Q: The target is a ferric uptake regulator of the Fur family, from Chloroflexota.

Target sequence: MSSNLKQRLNRRGIRPTIQRIKVLEYLFHSQTHPTVDEIFTDLSQEIPTISKATIYNTLHRFIDAGIVRKIPSDTDAQHYEIVIKDHGHFKCLACGKIFDFAIDYDHLEVDGLEGFIIEKKDVCYSGICPGCQLNSLQN

Starting minibinder sequence: MITPEDLLQELRNNADNFTEEAKEEAEEVVEPLLKDISLDENDPRFDELMRIMSKLSDKIDENPEGVSKEQMEELAKDLKEFLKQ

Modelled complex:
């Protein structure tokens, strides 16, 4: 695990300090899209000397390298996610959770955009997640 | 939000990577500048502040022998210019 993360950082020109590795590891294992306050609260239990400034700087360095992105949000707090190459988002309309899924953006078939220059592709679905479907079936 | 305490902790956490002369510059010049800085993530100047502070991390990465006084003076200059806005 940590040796793989060291390699990912080295390939992007980022020296793999312990704190940078821990932030990246946190994002890889997160099933949520955390804020800096959430990262800080959880990581300070393992690394008492970590500061919010380190977390912010690490995230911005990861964003510049394409490893992390900011999630657009209506809330005041900024949420972050690791960039899993070519993924989309599913929003459950029953529970409100956002799920990631793999998708190959380079091979999406789209009619009507011939000759267009596409600068950004986002795939988002809305519907009912499996957990909410099971709750419905039990009734 | 980032506070003066968060910024000062960053300097202190990295002090082992400073030359003795850079530690003096940090204590005498940079720390007083940081104590006046508190920004919300939504402040339009937040990314600029983070970019300035990340230059310290860049200098640490580039200088295994330690961040020099001159490099700390550059950080102080950037912070002074930031505060004029």
């Amino acid at each position: 695990m940590s040796s793989n993360l060291k390699q990912r950082l080295n390939r992007r020109g980022i020296r793999p300090t312990i704190q940078r590795i821990k932030v990246l590891e946190y994002l890889f294992h997160s099933q949520t899209h955390p804020t800096v306050d959430e990262i800080f609260t959880d990581l300070s239990q393992e690394i008492p000397t970590i500061s919010k400034a380190t977390i912010y700087n690490t995230l911005h360095r990861f964003i510049d390298a394409g490893i992390v992105r900011k999630i657009p949000s209506d809330t005041d707090a900024q949420h972050y996610e690791i960039v899993i190459k070519d993924h989309g988002h599913f929003k459950c309309l029953a529970c409100g959770k956002i799920f990631d899924f793999a998708i190959d953006y380079d091979h999406l078939e789209v009619d009507g955009l011939e000759g267009f220059i596409i600068e950004k592709k986002d795939v988002c679905y809305s519907g009912i997640c499996p957990g909410c479907q099971l709750n419905s079936l039990q009734n | 939000m980032i506070t003066p305490e968060d910024l000062l902790q960053e300097l202190r956490n990295n002090a082992d990577n400073f030359t003795e002369e850079a530690k003096e510059e940090a204590e005498e010049v940079v720390e007083p500048l940081l104590k006046d800085i508190s920004l919300d993530e939504n402040d339009p100047r937040f990314d600029e502040l983070m970019r300035i502070m990340s230059k310290l991390s860049d200098k640490i990465d580039e200088n295994p022998e330690g961040v020099s006084k001159e490099q700390m003076e550059e950080l102080a200059k950037d912070l002074k210019e930031f505060l004029k806005q």

All structures and binding outcomes discussed here are computed rather than measured.

What happens when the binder takes I to K at position 2, D to I at position 6 and D to N at position 58?

A: The variant scores below the starting design. Originally, the binder's loop residue I2 rests against target A53 and Y56, D6 in helix 1 touches target K52, and D58 in helix 3 forms a salt bridge with target R61. Losing a hydrophobic contact and an ion pair may hurt, but the variant cannot be placed reliably, so its contacts are unknown. The start remains the working design.

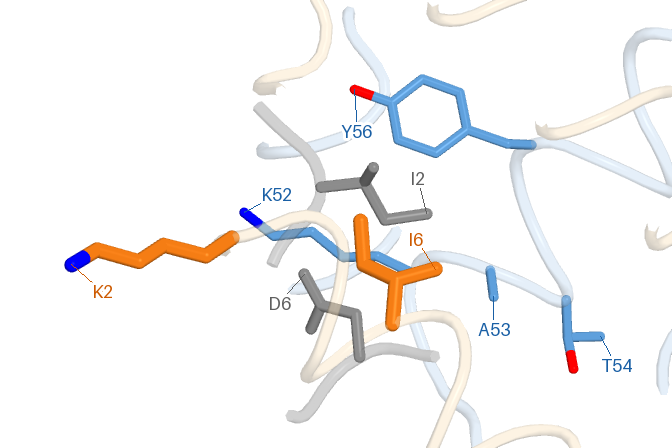
D to I at position 6 and I to K at position 2, overlaid on the earlier pose, with old side chains gray, new ones orange and target K52, A53 and Y56 blue. Each close-up shows one of several predicted models, with close polar atoms joined by dashes; some don't hold up in repeat predictions, and the text doesn't count them.

Q: What about E to M at position 10, M to F at position 50 and S to L at position 57?

A: Predicted binding is weaker, and the pose is uncertain. Binder E10 in helix 1 hydrogen bonds to target S51 and T54, a role methionine is poorly suited to. In helix 3, binder M50 lies against target Y56 and H60, while binder S57 only grazes the surface. No edit can be blamed individually.

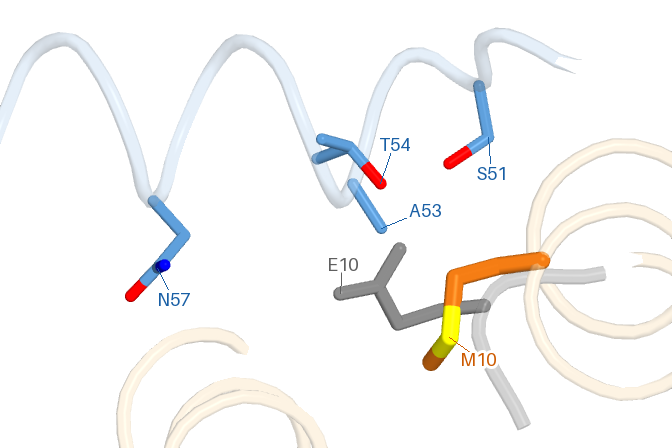
E to M at position 10, beside target S51, A53 and T54.

Q: And E to K at position 41?

A: The calculation disfavors it. The binder's loop residue E41 hydrogen bonds to target Y56 and the backbone of target Q78. Lysine reverses the charge and its side chain cannot accept hydrogen bonds, which may matter, though no dependable pose emerges.

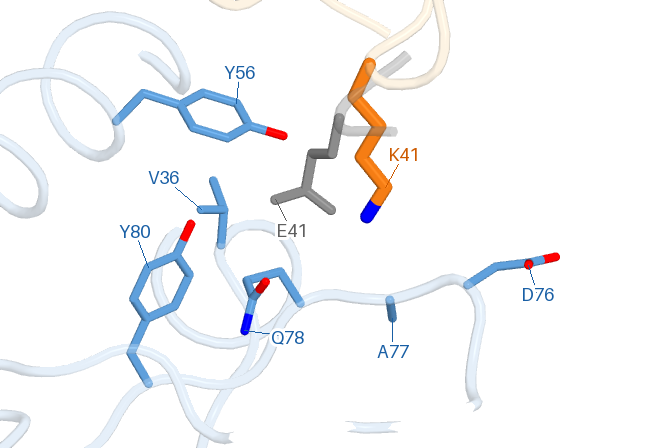
E to K at position 41, near target Y56, Q78 and Y80.

Q: How do I to Q at position 2, E to D at position 41 and D to T at position 47 fare?

A: Together they score far below the working design, with no trustworthy placement. The edits make position 2 polar beside target A53 and Y56, shorten the acid that reaches target Y56, and remove the helix 3 charge that pairs with target K70. Any of these could contribute.

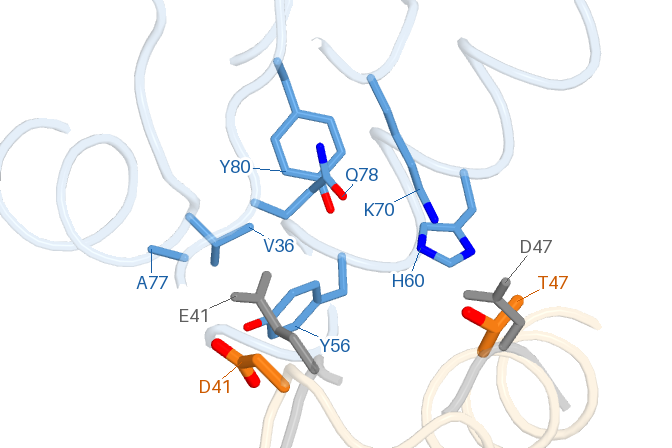
E to D at position 41 and D to T at position 47, overlaid on the earlier pose near target Y56, H60, K70 and Q78.

Q: What does E to M at position 41 do?

A: It weakens predicted binding and leaves the pose unresolved. Methionine keeps a long side chain but lacks the carboxylate. Since lysine also loses here, glutamate's hydrogen bonding probably matters more than its length alone.

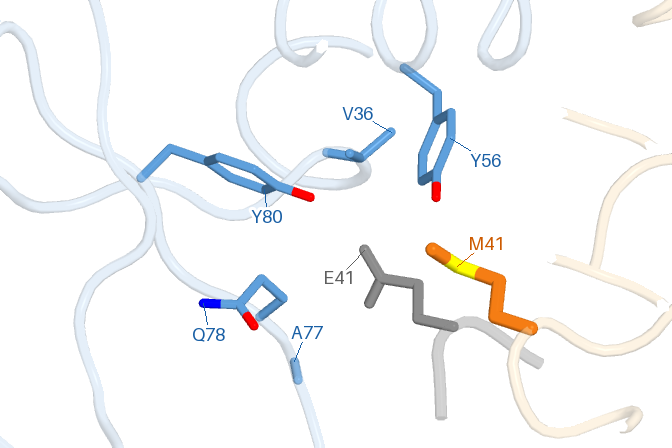
E to M at position 41, with target Y56, Q78 and Y80.

Q: And F to L at position 46?

A: This variant is disfavored by the calculation. Binder F46 in helix 3 sits against target Y56, and the smaller, nonaromatic leucine may cover that ring less well. Its own contacts cannot be assigned with confidence.

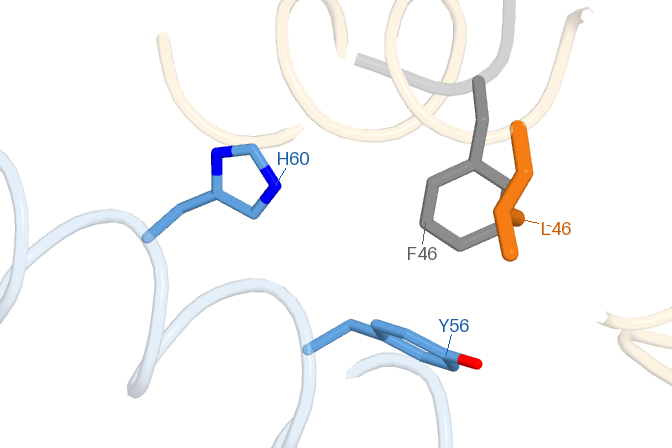
F to L at position 46, beside target Y56 and H60.

Q: What about N to D at position 13?

A: It scores below the working design. Binder N13 in helix 1 hydrogen bonds to the backbone of target T49. Aspartate has a similar shape but adds a charge that may not suit this loop, although the pose is too uncertain to tell.

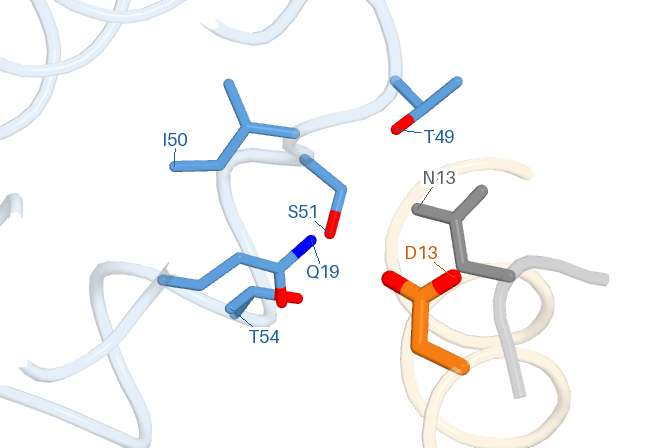
N to D at position 13, near target T49, I50 and S51.

Q: And Q to N at position 9?

A: Predicted binding is about the same, and the edit is not kept. Binder Q9 in helix 1 touches target S51, while the shorter asparagine has no consistent partner. That contact seems to contribute little.

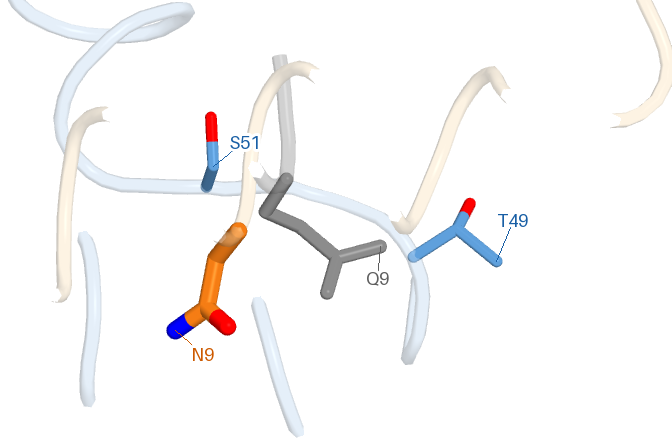
Q to N at position 9, with target T49 and S51.

Q: What comes of D to Y at position 61?

A: The calculation favors it, and it becomes the working design. Binder D61 in helix 3 forms salt bridges with target R15 and R20. Tyrosine gives these up and lies along target R15, P16 and T17, where its broad ring may fit the loop better. Binder D58 picks up target R20, perhaps offsetting the lost charge. Binder M50 and R51 also gain contacts with target N57 and D64 respectively, while binder N42 loses a hydrogen bond to the backbone of target D76.

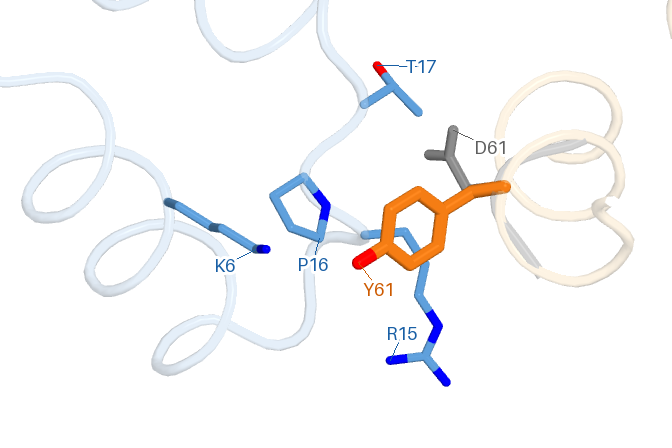
D to Y at position 61, with the old binder overlaid on the new pose near target R15, P16 and T17.

Q: How about E to D at position 62?

A: Predicted binding is stronger, so the edit is carried forward. Both acids at this helix 3 position touch target R15 and form a salt bridge with it, so the contacts do not explain the gain.

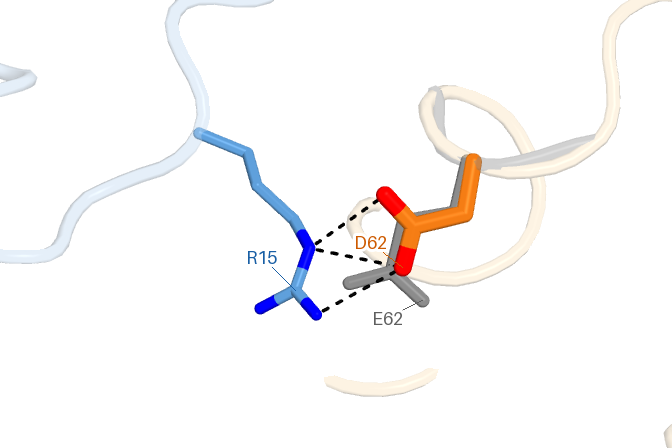
E to D at position 62, beside target R15.

Q: What about N to F at position 13, N to K at position 17 and S to N at position 54?

A: This variant scores above the working design and replaces it. Binder F13 trades a hydrogen bond for wider packing across target T49, I50 and S51. In helix 3, binder N54 hydrogen bonds to target R20, which serine does through its backbone, and adds a bond to the backbone of target N57. The binder's loop position 17 makes no lasting contact either way. Binder Q9 loses its packing against target S51, and binder R51 its salt bridge with target D64. F13 and N54 are plausible contributors, but neither is isolated.

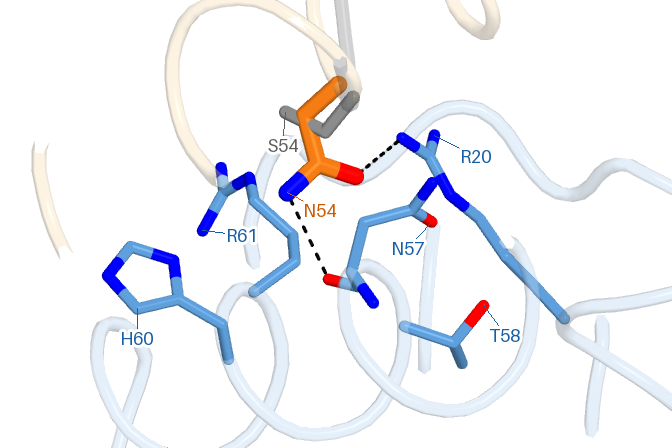
S to N at position 54, near target R20 and N57.

Q: And F to S at position 13, E to D at position 31 and Y to D at position 61?

A: Predicted binding is much weaker. Binder S13 only brushes target T49, and binder D61 regains the salt bridge with target R20 but no longer covers target P16 and T17. Binder N54 also loses its bond to target R20. Position 31 in helix 2 stays off the interface, so removing the two rings is the likelier cause.

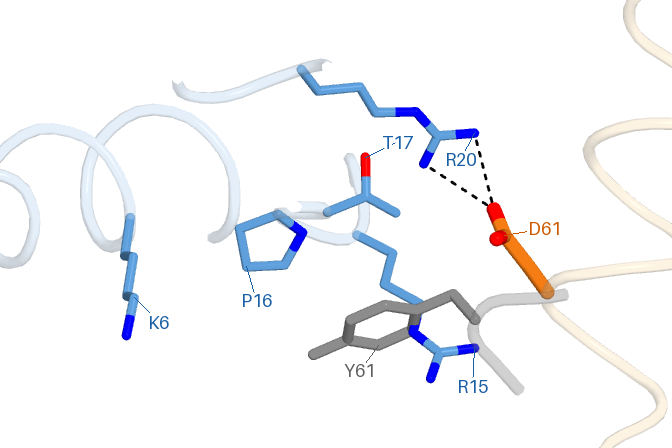
Y to D at position 61, with target R15, P16, T17 and R20.

Q: What does D to N at position 62 do?

A: It is strongly disfavored by the calculation. The salt bridge to target R15 becomes a hydrogen bond, binder D58 also loses target R15, and binder N54 loses its bond to target R20. Because the two side chains are nearly the same size, the negative charge appears important to this whole network.

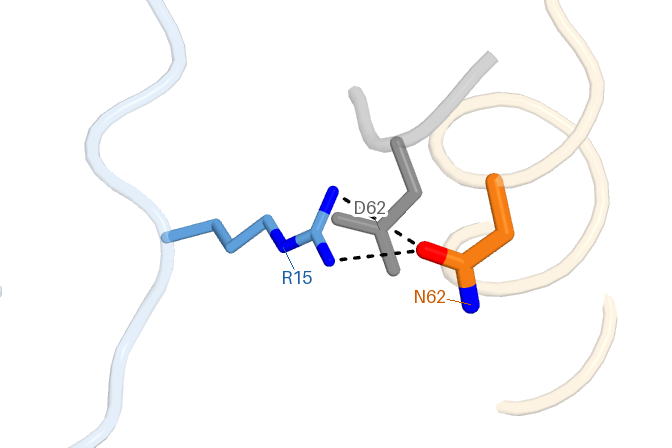
D to N at position 62, beside target R15.

Q: And D to N at position 47?

A: The variant scores about level with the working design and is not adopted. Either side chain rests against target H60. Binder D47 no longer pairs with target K70 in the working design, which may be why its charge is dispensable.

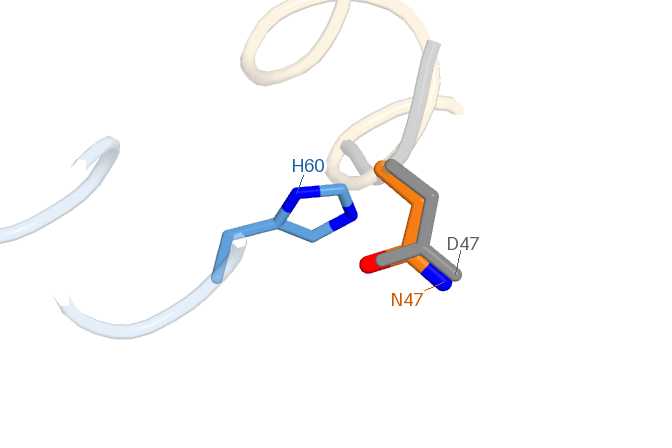
D to N at position 47, beside target H60.

Q: What if D to N at position 47 comes with Q to E at position 9 and D to G at position 16?

A: The calculation has no clear preference, so the working design stands. Binder N47 adds a hydrogen bond to target H60 with no evident net benefit. Position 9 still only skims target S51, and loop position 16 has no stable partner on the target.

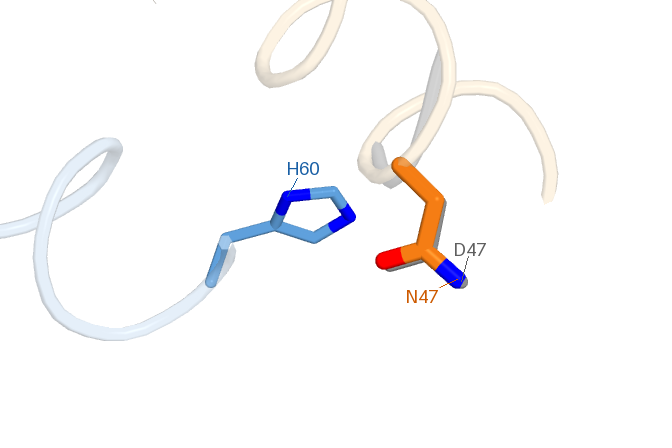
D to N at position 47 in this variant, with target H60.

Q: How about E to M at position 10, D to R at position 47 and D to S at position 58?

A: That combination scores far below the working design. Binder M10 touches target A53 but loses the hydrogen bonds to target S51 and T54, and binder S58 cannot keep the salt bridges to target R15 and R20. Binder R47 leaves target H60 to pair with target D64, while binder F46 gains contact with that histidine. The lost polar contacts probably outweigh these gains, though the edits' shares are unknown.

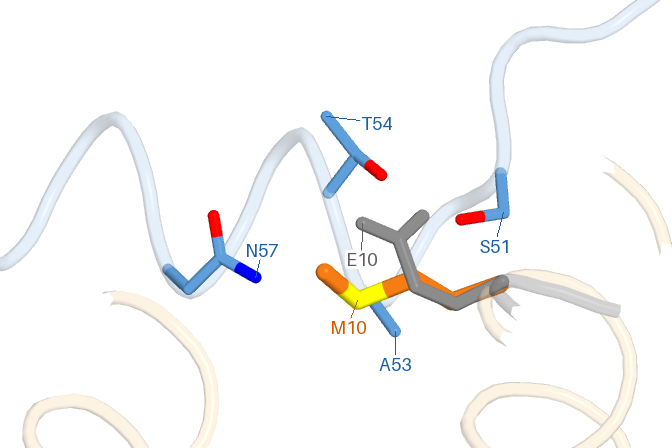
E to M at position 10, near target S51, A53 and T54.

Q: What about D to E at position 6, F to E at position 13 and L to K at position 33?

A: Predicted binding weakens. Binder E6 still touches target K52, but binder E13 keeps only target T49, losing I50 and S51. That is a likely cost, although a lysine at position 33 in helix 2, off the interface, could also disturb the binder's fold.

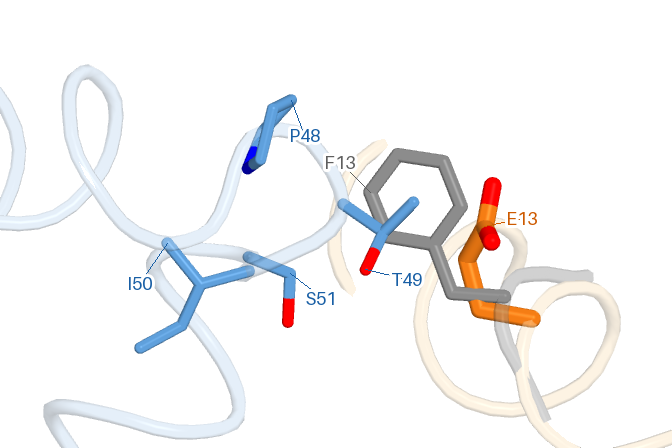
F to E at position 13, with target P48, T49, I50 and S51.

Q: And M to I at position 72?

A: It scores about the same and is not kept. Neither side chain at this helix 4 position holds a contact with the target, and a new hydrogen bond between binder D47 and target H60 brings no apparent advantage.

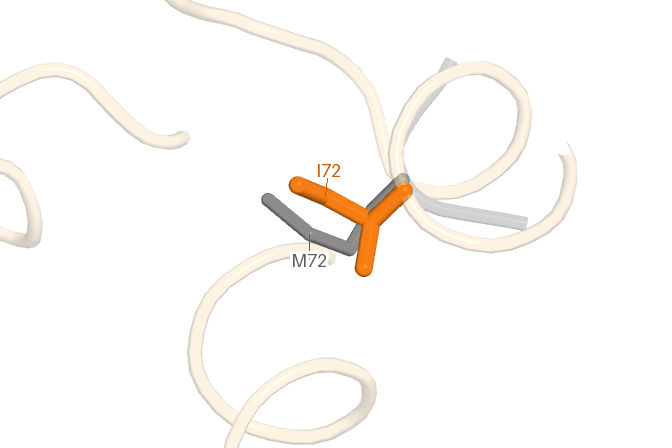
M to I at position 72, with no target residue close enough to draw.

Q: Which design is best overall?

A: It is the working design with F13, K17, N54, Y61 and D62, which scores far above the start and has a confidently predicted interface.

Final sequence: MITPEDLLQELRFNADKFTEEAKEEAEEVVEPLLKDISLDENDPRFDELMRIMNKLSDKIYDNPEGVSKEQMEELAKDLKEFLKQ

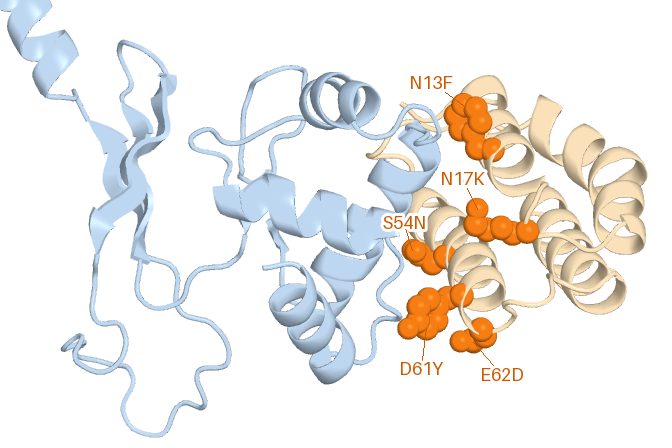
The whole final complex, with the target pale blue, the binder pale orange and side chains that differ from the start as orange spheres.

Q: What does this target want from a binder?

A: Around target R15 and R20, the predictions favor acids at binder positions 58 and 62, with aspartate preferred to glutamate at 62. They also favor aromatic rings on two target loops: binder Y61 along target R15 to T17, and binder F13 along target T49 to S51. Binder E10 supplies hydrogen bonds to target S51 and T54, and binder N54 to target R20 and N57. The evidence for positions 10, 54 and 58, and for the ring at 13, comes only from combined edits.

Around target Y56, the favored design keeps hydrophobic I2, F46 and M50, along with E41, which now hydrogen bonds to target Y80. Binder positions 9, 47 and 72 tolerate some conservative changes.

The predictions argue against neutralizing binder D62, putting an acid at position 13, replacing F46 with leucine, exchanging E41 for lysine or methionine, or removing the rings at 13 and 61 together.